User: The target is the polyketide cyclase / dehydrase and lipid transport protein from Janibacter melonis.

Target sequence: MRVGRVDVVDDTFVRGAAEDVRAALDARGLPDPGATGWPRGCGVGEVEDRGPKGVRWVSTGRLVGSMEIWLEPVPGGTLVHHYVRGTGRHPWRSPATLARDHTVGWKRLVHEVKDEIEGRAQSAG

Starting nanobody, numbered sequentially along the chain: DVQLQESGGGLVQAGGSLRLSCAASGSTIRFKSMGWWRQAPGKEREFVARIRDTGIIRLADSVKGRFTISIDSAENTLALQMNRLKPEDTAVYYCFAYASRTYWGQGTQVTVSS

Computed backbone of the complex, before any changes:
């Protein structure tokens, strides 16, 4: 069993309101395990729902600790923050590899949301 | 294009029940998730319930034990059974459905009198 510290910090800008970003993330099943292929190999414990400000939850499985999505309103849109603070646990993958794979999966998901929300503005009318 | 239409809202006394429905039209898309959000006057929009195509259900803590979500996949019809309603459940209830993008209904008013 490979075990060690995992810290992830990621920021993504979305041209849209925090309320809309939150709803799009939630529609994809977040923070529920595995619905979108993310977060991979993780379970979900206690969830703190902060409405349009985001969501924080206890992560279990491959990444044990806390995960957070914080939606910060900024000029022109929303800055989407993702944090993981915890311990990686995997028979074959290092903690660094787990963090990297997690971040890649997150980036795919949050860019889907970004494209959907920013595409609404282009498609409207 | 997909359109979602909510129905079943109205006025009910505290302790009563209502059943909301949401019907999808204009598409044969099989949704990956469907659910409900609500917004009370002067408050931020609040998650209520979601059901996924896998059958996994999530309910907000404030409605657990009182609300039940279900879907008729043959008709793409979503239902929310709301029991033991409280004045704090008063809100506009919005249906959503997700496949490759998120679709929203226009909302149905639920008013719970004390």
């Amino acid at each position: 069993m490979r075990v060690g510290r995992v810290d992830v910090v990621d920021d993504t800008f979305v041209r849209g309101a925090a309320e809309d970003v939150r709803a799009a993330l939630d529609a994809r099943g977040l923070p529920d395990p595995g619905a979108t292929g993310w977060p991979r190999g993780c379970g979900v414990g206690e969830v703190e729902d902060r409405g349009p400000k985001g969501v924080r939850w206890v992560s279990t499985g491959r990444l044990v600790g806390s995960m957070e999505i914080w939606l910060e309103p900024v000029p022109g849109g929303t800055l989407v923050h993702h944090y993981v603070r915890g311990t990686g646990r995997h028979p074959w993958r290092s903690p660094a590899t787990l963090a990297r794979d997690h971040t890649v999966g997150w980036k795919r998901l949050v860019h889907e949301v970004k494209d959907e929300i920013e595409g609404r503005a282009q498609s409207a009318g | 294009d997909v359109q979602l239409q909510e129905s079943g809202g109205g006025l009910v006394q505290a302790g009563g029940s209502l059943r909301l429905s949401c019907a999808a039209s204009g598409s044969t898309i099989r949704f990956k998730s469907m659910g409900w959000w609500r917004q009370a006057p002067g408050k931020e929009r609040e998650f209520v319930a979601r059901i996924r195509d896998t059958g996994i259900i999530r309910l907000a803590d404030s409605v657990k034990g009182r609300f039940t979500i279900s879907i008729d996949s043959a008709e793409n019809t979503l239902a929310l059974q709301m029991n033991r309603l409280k004045p704090e459940d008063t809100a506009v209830y919005y249906c959503f459905a997700y496949a490759s993008r998120t679709y929203w209904g226009q909302g149905t008013q639920v008013t719970v009198s004390s």

Expert: The structures and binding outcomes discussed here are all computed predictions, not measurements.

User: Binder R52 hydrogen-bonds to the target's P33 backbone, Y98 rests against target A27 and R28, and T102 touches target A27 and hydrogen-bonds to E116. Would R52Y, Y98D and T102V be worth keeping together?

Expert: No, predicted binding declines sharply. No reliable complex emerges, so the replacements cannot be judged separately.

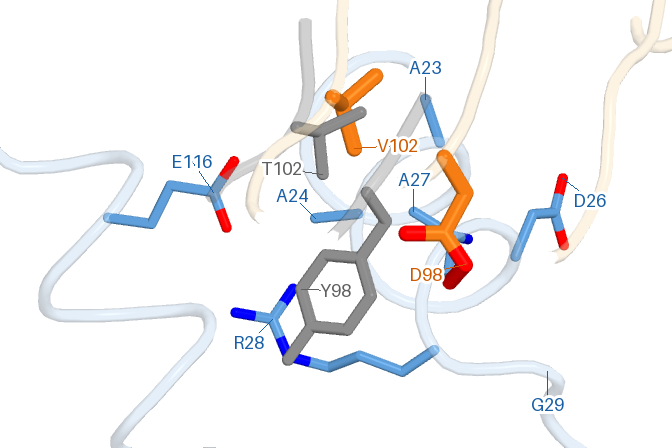
T102V and Y98D near target A27, R28 and E116, with old side chains gray, new ones orange and target residues blue. Here and below, any dashes link polar atoms that lie close in one sampled model; the text follows the consensus of the predictions, so the two can differ.

User: Binder R50, in CDR2, forms a salt bridge with target D32 and hydrogen-bonds to the D26 and G29 backbone. Sort R50Y: stronger binder, weaker binder or no change.

Expert: Much weaker in the prediction, with no dependable placement. Tyrosine lacks arginine's charge and multiple hydrogen-bond donors, which this site probably needs.

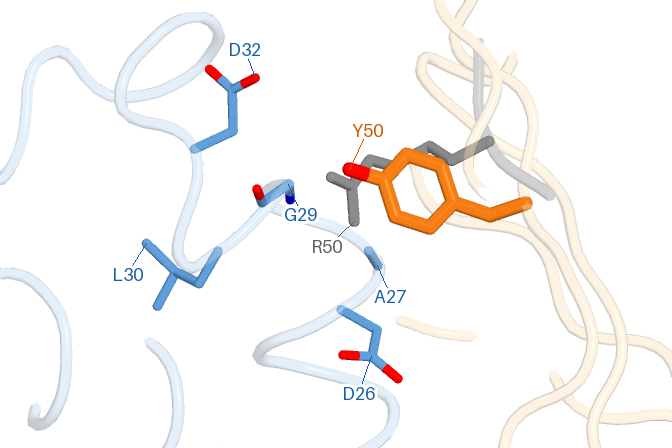
R50Y beside target D26, G29 and D32.

User: Binder S33 hydrogen-bonds to the target's A27 backbone, R58 lies near the like-charged target R22, and S100 grazes target R28. How do S33V, R58Q and S100F change affinity?

Expert: They are predicted to lower it greatly. The binder's position becomes uncertain, leaving the cause unresolved.

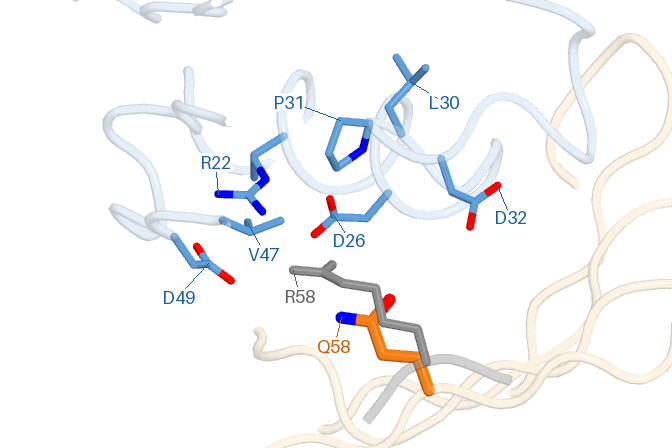
R58Q near target R22, P31 and D32.

User: Binder K32 has no steady contact, while Y98 and T102 meet target A27. Do K32E, Y98F and T102L weaken or strengthen the grip?

Expert: They weaken the modelled grip severely, leaving no trustworthy contacts to explain why.

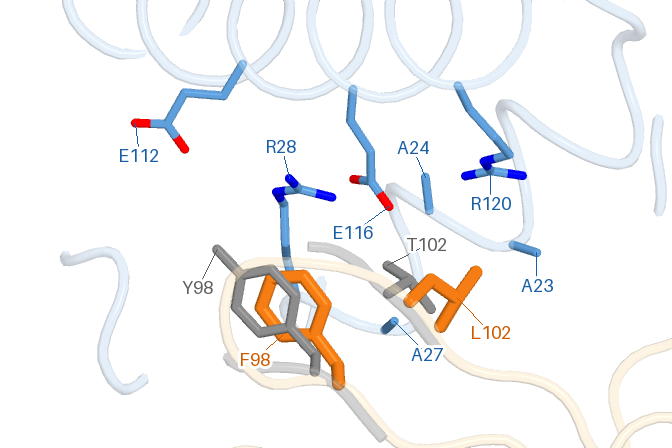
T102L and Y98F near target A27, R28 and E116.

User: Would R50Y, R58G and T102D be worth adopting? The old side chains face target D32, R22 and E116, respectively.

Expert: No, expected binding falls steeply, and no clear complex forms. R50Y was damaging alone and may be explanation enough.

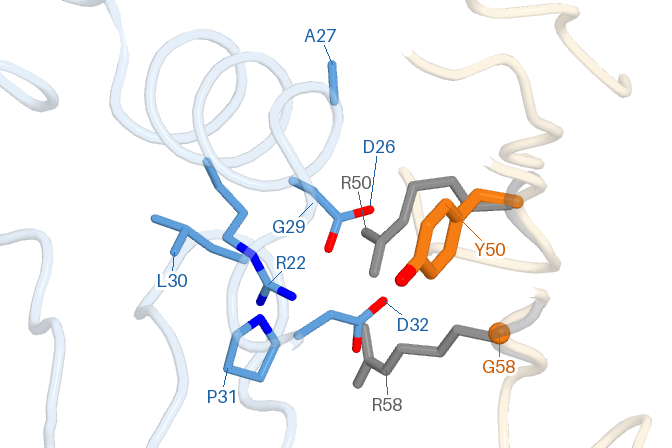
R50Y and R58G near target R22 and D32, overlaid on the earlier design's pose.

User: Is R52Y alone, replacing the arginine that bonds to target P33, stronger, weaker or unchanged?

Expert: Far weaker by prediction, with no settled position. A bulky ring may fit poorly against this target loop.

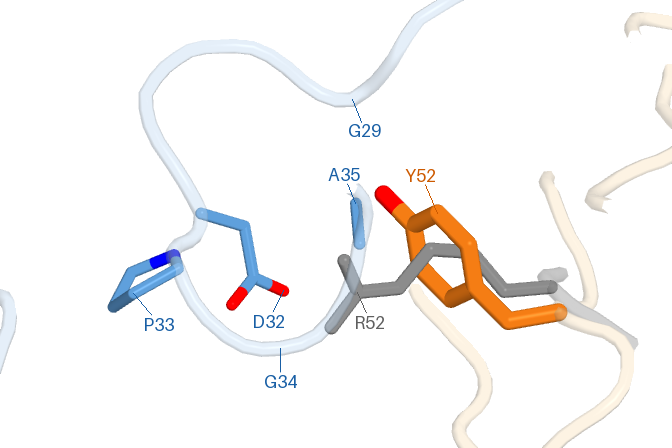
R52Y beside target D32 and P33.

User: Binder R50 pairs with target D32, while F96 and Y98 lie against target A27. What do R50K, F96Y and Y98F do to affinity?

Expert: Computed affinity drops heavily, and placement is unreliable. Lysine keeps the charge but may miss arginine's backbone bonds, although the other replacements could contribute.

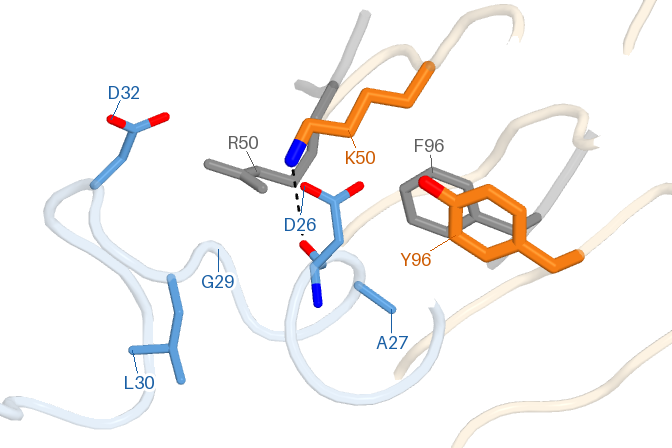
R50K and F96Y near target D26, A27 and D32.

User: Binder R52 bonds to target P33, and Y98 and S100 reach target R28. Do R52T, Y98V and S100E loosen or tighten the grip?

Expert: They loosen the predicted grip greatly, so the starting design remains the reference. Losing the ring at 98 might matter, but there is no credible complex to check.

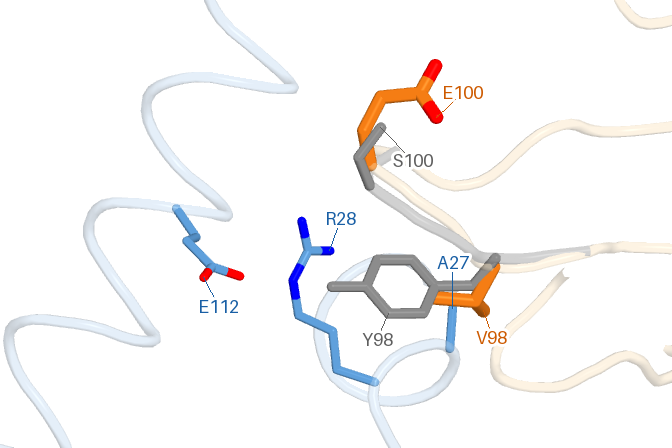
Y98V and S100E near target A27, R28 and E112, superimposed on the earlier design's pose.

User: Would Y98F, S100N and T102L be worth keeping? The original CDR3 residues together touch target A27, R28 and E116.

Expert: Yes, predicted binding improves, and this variant becomes the reference. Binder F98 preserves the ring's packing, while L102 covers target A23, A24 and A27 and keeps the backbone bond to E116. Binder R50 gains contacts with target D26 and L30, and R58 a salt bridge with target D32.

Leucine plausibly suits these small, nonpolar alanines. Yet Y98F and T102L fared badly alongside K32E, so K32E may hurt, S100N may help, or both.

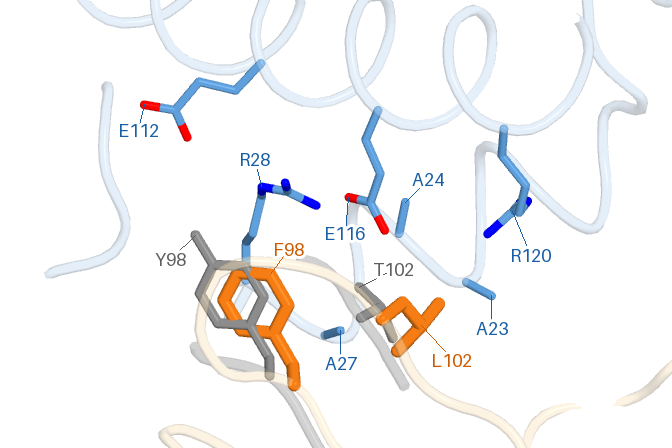
T102L and Y98F beside target A23, A24, A27 and R28.

User: In this reference, binder R52 and R58 form salt bridges with target D32, and R101 leans on target E116. Classify R52K, R58I and R101H together: stronger, weaker or unchanged.

Expert: Much weaker as modelled, with no convincing arrangement. Removing positive charge near acidic target residues is a possible cause.

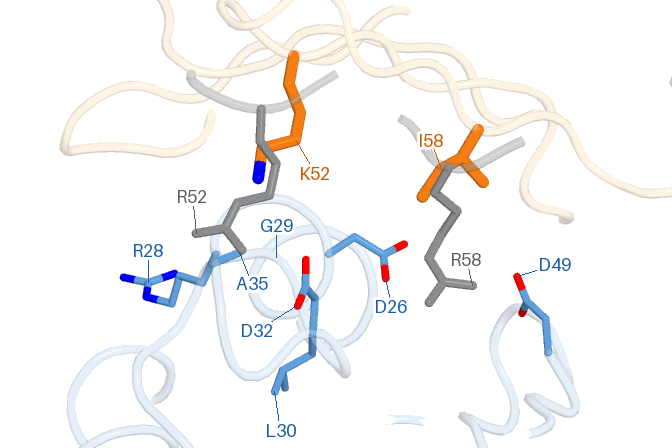
R52K and R58I near target G29 and D32.

User: Binder S33 bonds to target A27, while I56 and N100 brush target D32 and R28, respectively. How do S33M, I56N and N100E affect affinity?

Expert: They are expected to reduce it sharply, and the binding geometry is unresolved. Methionine may crowd target A27, though its effect is not isolated.

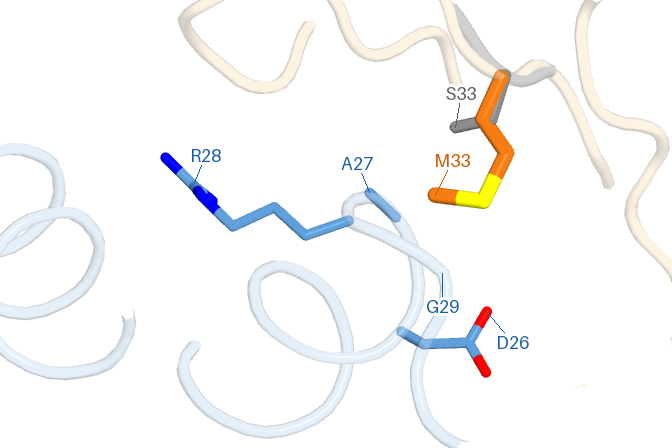
S33M near target A27, laid over the earlier design's pose.

User: Binder R52 contacts target G29 and D32, I56 skims that same D32, and A99 has no stable partner. Do R52K, I56F and A99N weaken or strengthen the grip?

Expert: They weaken it in the prediction. Binder F56 settles against target D32 and P33, but K52 makes only glancing contact and N99 nothing steady. Binder R50 also loses its bond to the target's L30 backbone, and the losses may outweigh the added packing.

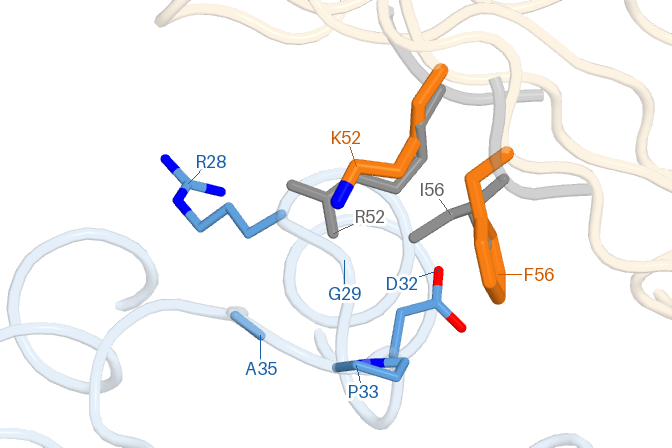
R52K and I56F beside target D32 and P33.

User: Would R52Q, replacing the arginine paired with target D32, be worth adopting?

Expert: Yes, computed binding improves, making this the reference. Binder Q52 lightly touches target R28, G29, D32, G34 and A35, and binder I56 now rests on target D32, although binder R45 and R50 lose some contact. The salt bridge at 52 appears dispensable, and a shorter, neutral side chain may fit this loop better.

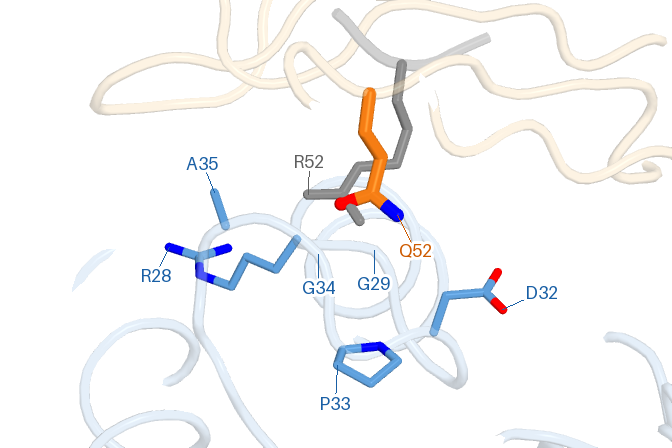
R52Q near target G29, D32 and A35.

User: Binder R50 bonds to target D26, G29, L30 and D32, D53 grazes target A35, and F96 meets target A27. Where do R50L, D53L and F96Y belong: stronger, weaker or no change?

Expert: Far weaker by prediction, without a dependable complex. Leucine cannot reproduce arginine's polar bonds at 50, a likely contributor.

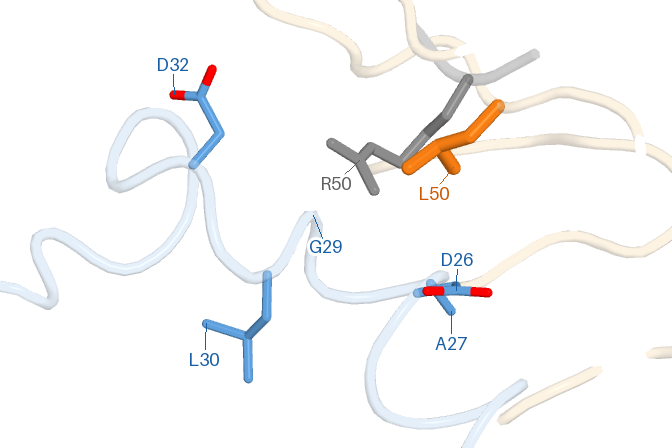
R50L near target D26, G29 and D32.

User: Binder S33, in CDR1, hydrogen-bonds to the target's A27 backbone. How does S33T change affinity?

Expert: It lowers predicted affinity greatly. Threonine keeps the bond and adds packing against target A27, while binder R58 loses contact with target P31. Space may be tight, but these contacts do not explain so large a drop.

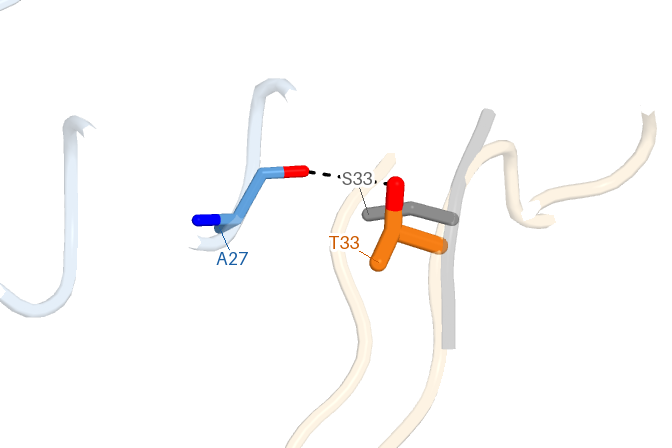
S33T beside target A27.

User: Binder Q52 skims the target loop around G34, F98 covers target A27 and R28, and R101 touches target E116. Do Q52W, F98W and R101K loosen or tighten the grip?

Expert: They loosen the modelled grip drastically, leaving placement uncertain. Either tryptophan may be too bulky, consistent with the earlier tyrosine at 52.

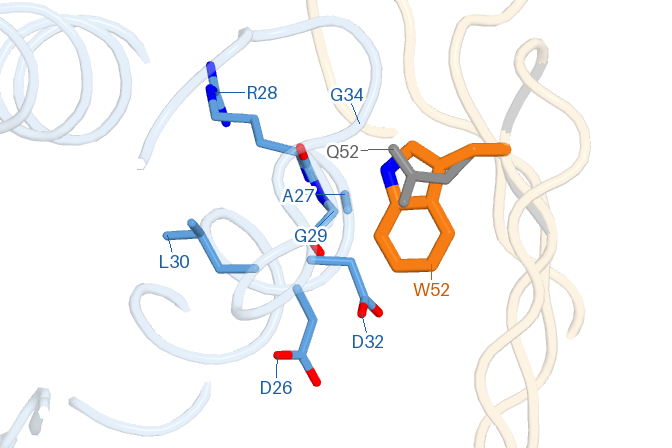
Q52W near target G29, D32 and G34, overlaid on the earlier design's pose.

User: Binder T28 makes no lasting target contact. Is T28N worth keeping?

Expert: Not especially; predicted binding barely changes, and the reference stays. Asparagine finds no steady partner either, which probably explains it.

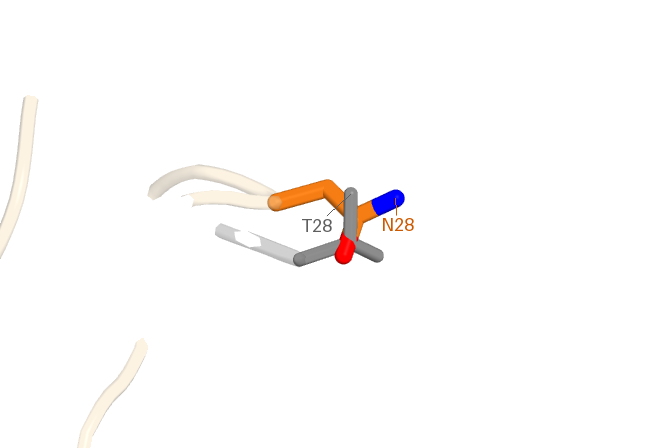
T28N, with no target residue close enough to draw.

User: Binder F96 lies against target A27, while T28 and A99 lack stable contacts. Sort the combination T28N, F96G and A99S: stronger, weaker or unchanged.

Expert: Stronger in the prediction, and it becomes the reference. None of the new residues contacts the target steadily. However, binder W37 gains a hydrogen bond to target D26, R45 a backbone bond to target E19, and R58 packing against target D32. Removing the ring may let neighbours settle closer, but F96G is not isolated from the other replacements.

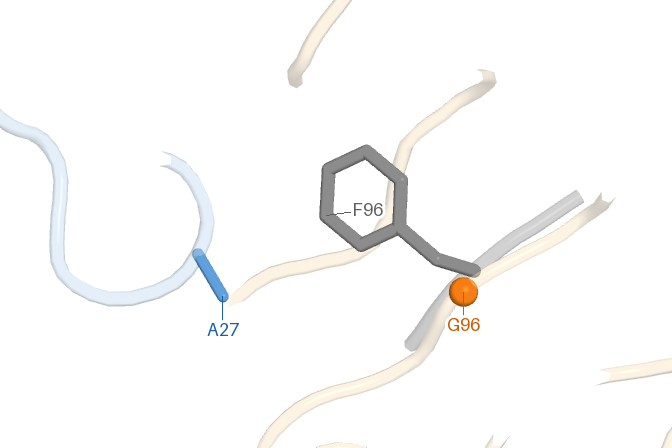
F96G beside target A27.

User: Binder R50 pairs with target D32, N100 brushes target R28 and E116, and R101 touches target E116 near the like-charged R120. How do R50W, N100S and R101E change affinity?

Expert: They are predicted to cut it severely, with no reliable complex. Losing the bonds of binder R50 may outweigh any relief of repulsion at 101.

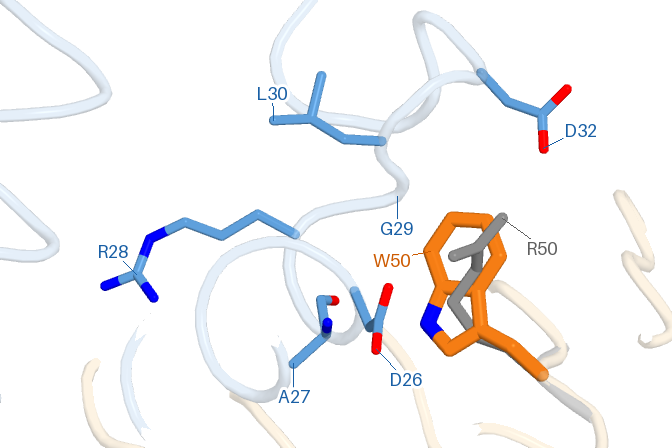
R50W near target D26, G29 and D32, superimposed on the earlier design's pose.

User: Which design is best overall?

Expert: The one carrying T28N, R52Q, F96G, Y98F, A99S, S100N and T102L. It is predicted to bind far better than the start, with a confidently modelled interface.

Final sequence: DVQLQESGGGLVQAGGSLRLSCAASGSNIRFKSMGWWRQAPGKEREFVARIQDTGIIRLADSVKGRFTISIDSAENTLALQMNRLKPEDTAVYYCGAFSNRLYWGQGTQVTVSS

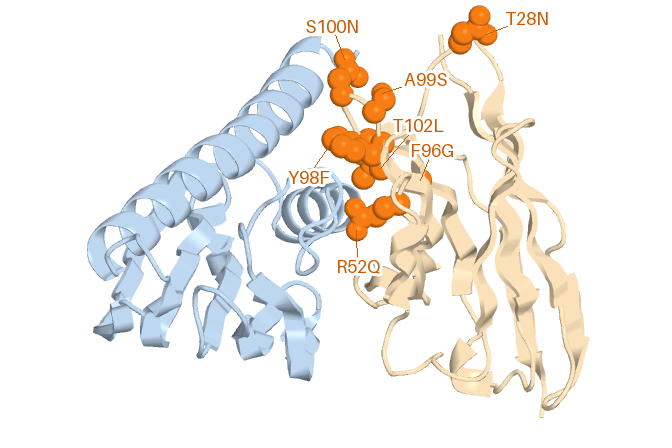
The final complex, with the target pale blue, the binder pale orange and side chains that differ from the start as orange spheres.

User: What does this target want from a binder?

Expert: The predictions favor arginines at binder positions 50 and 58 to pair with target D32, with R50 also bonding to the nearby target backbone. They favor glutamine at 52, which finally bonds to the target's A35 backbone, and a small serine at 33.

On the target helix, they favor nonpolar cover of A23 and A27 by binder F98, L102 and W104, with no ring required at 96. Binder framework residues W37, F47 and R45, never varied, engage target D26, E19 and D20, while binder R101 and the L102 backbone meet target E116.

The predictions argue against replacing binder R50, enlarging S33 even to threonine, or putting an aromatic ring at 52. Variants with new acidic residues also fare poorly, though that evidence comes only from combined replacements.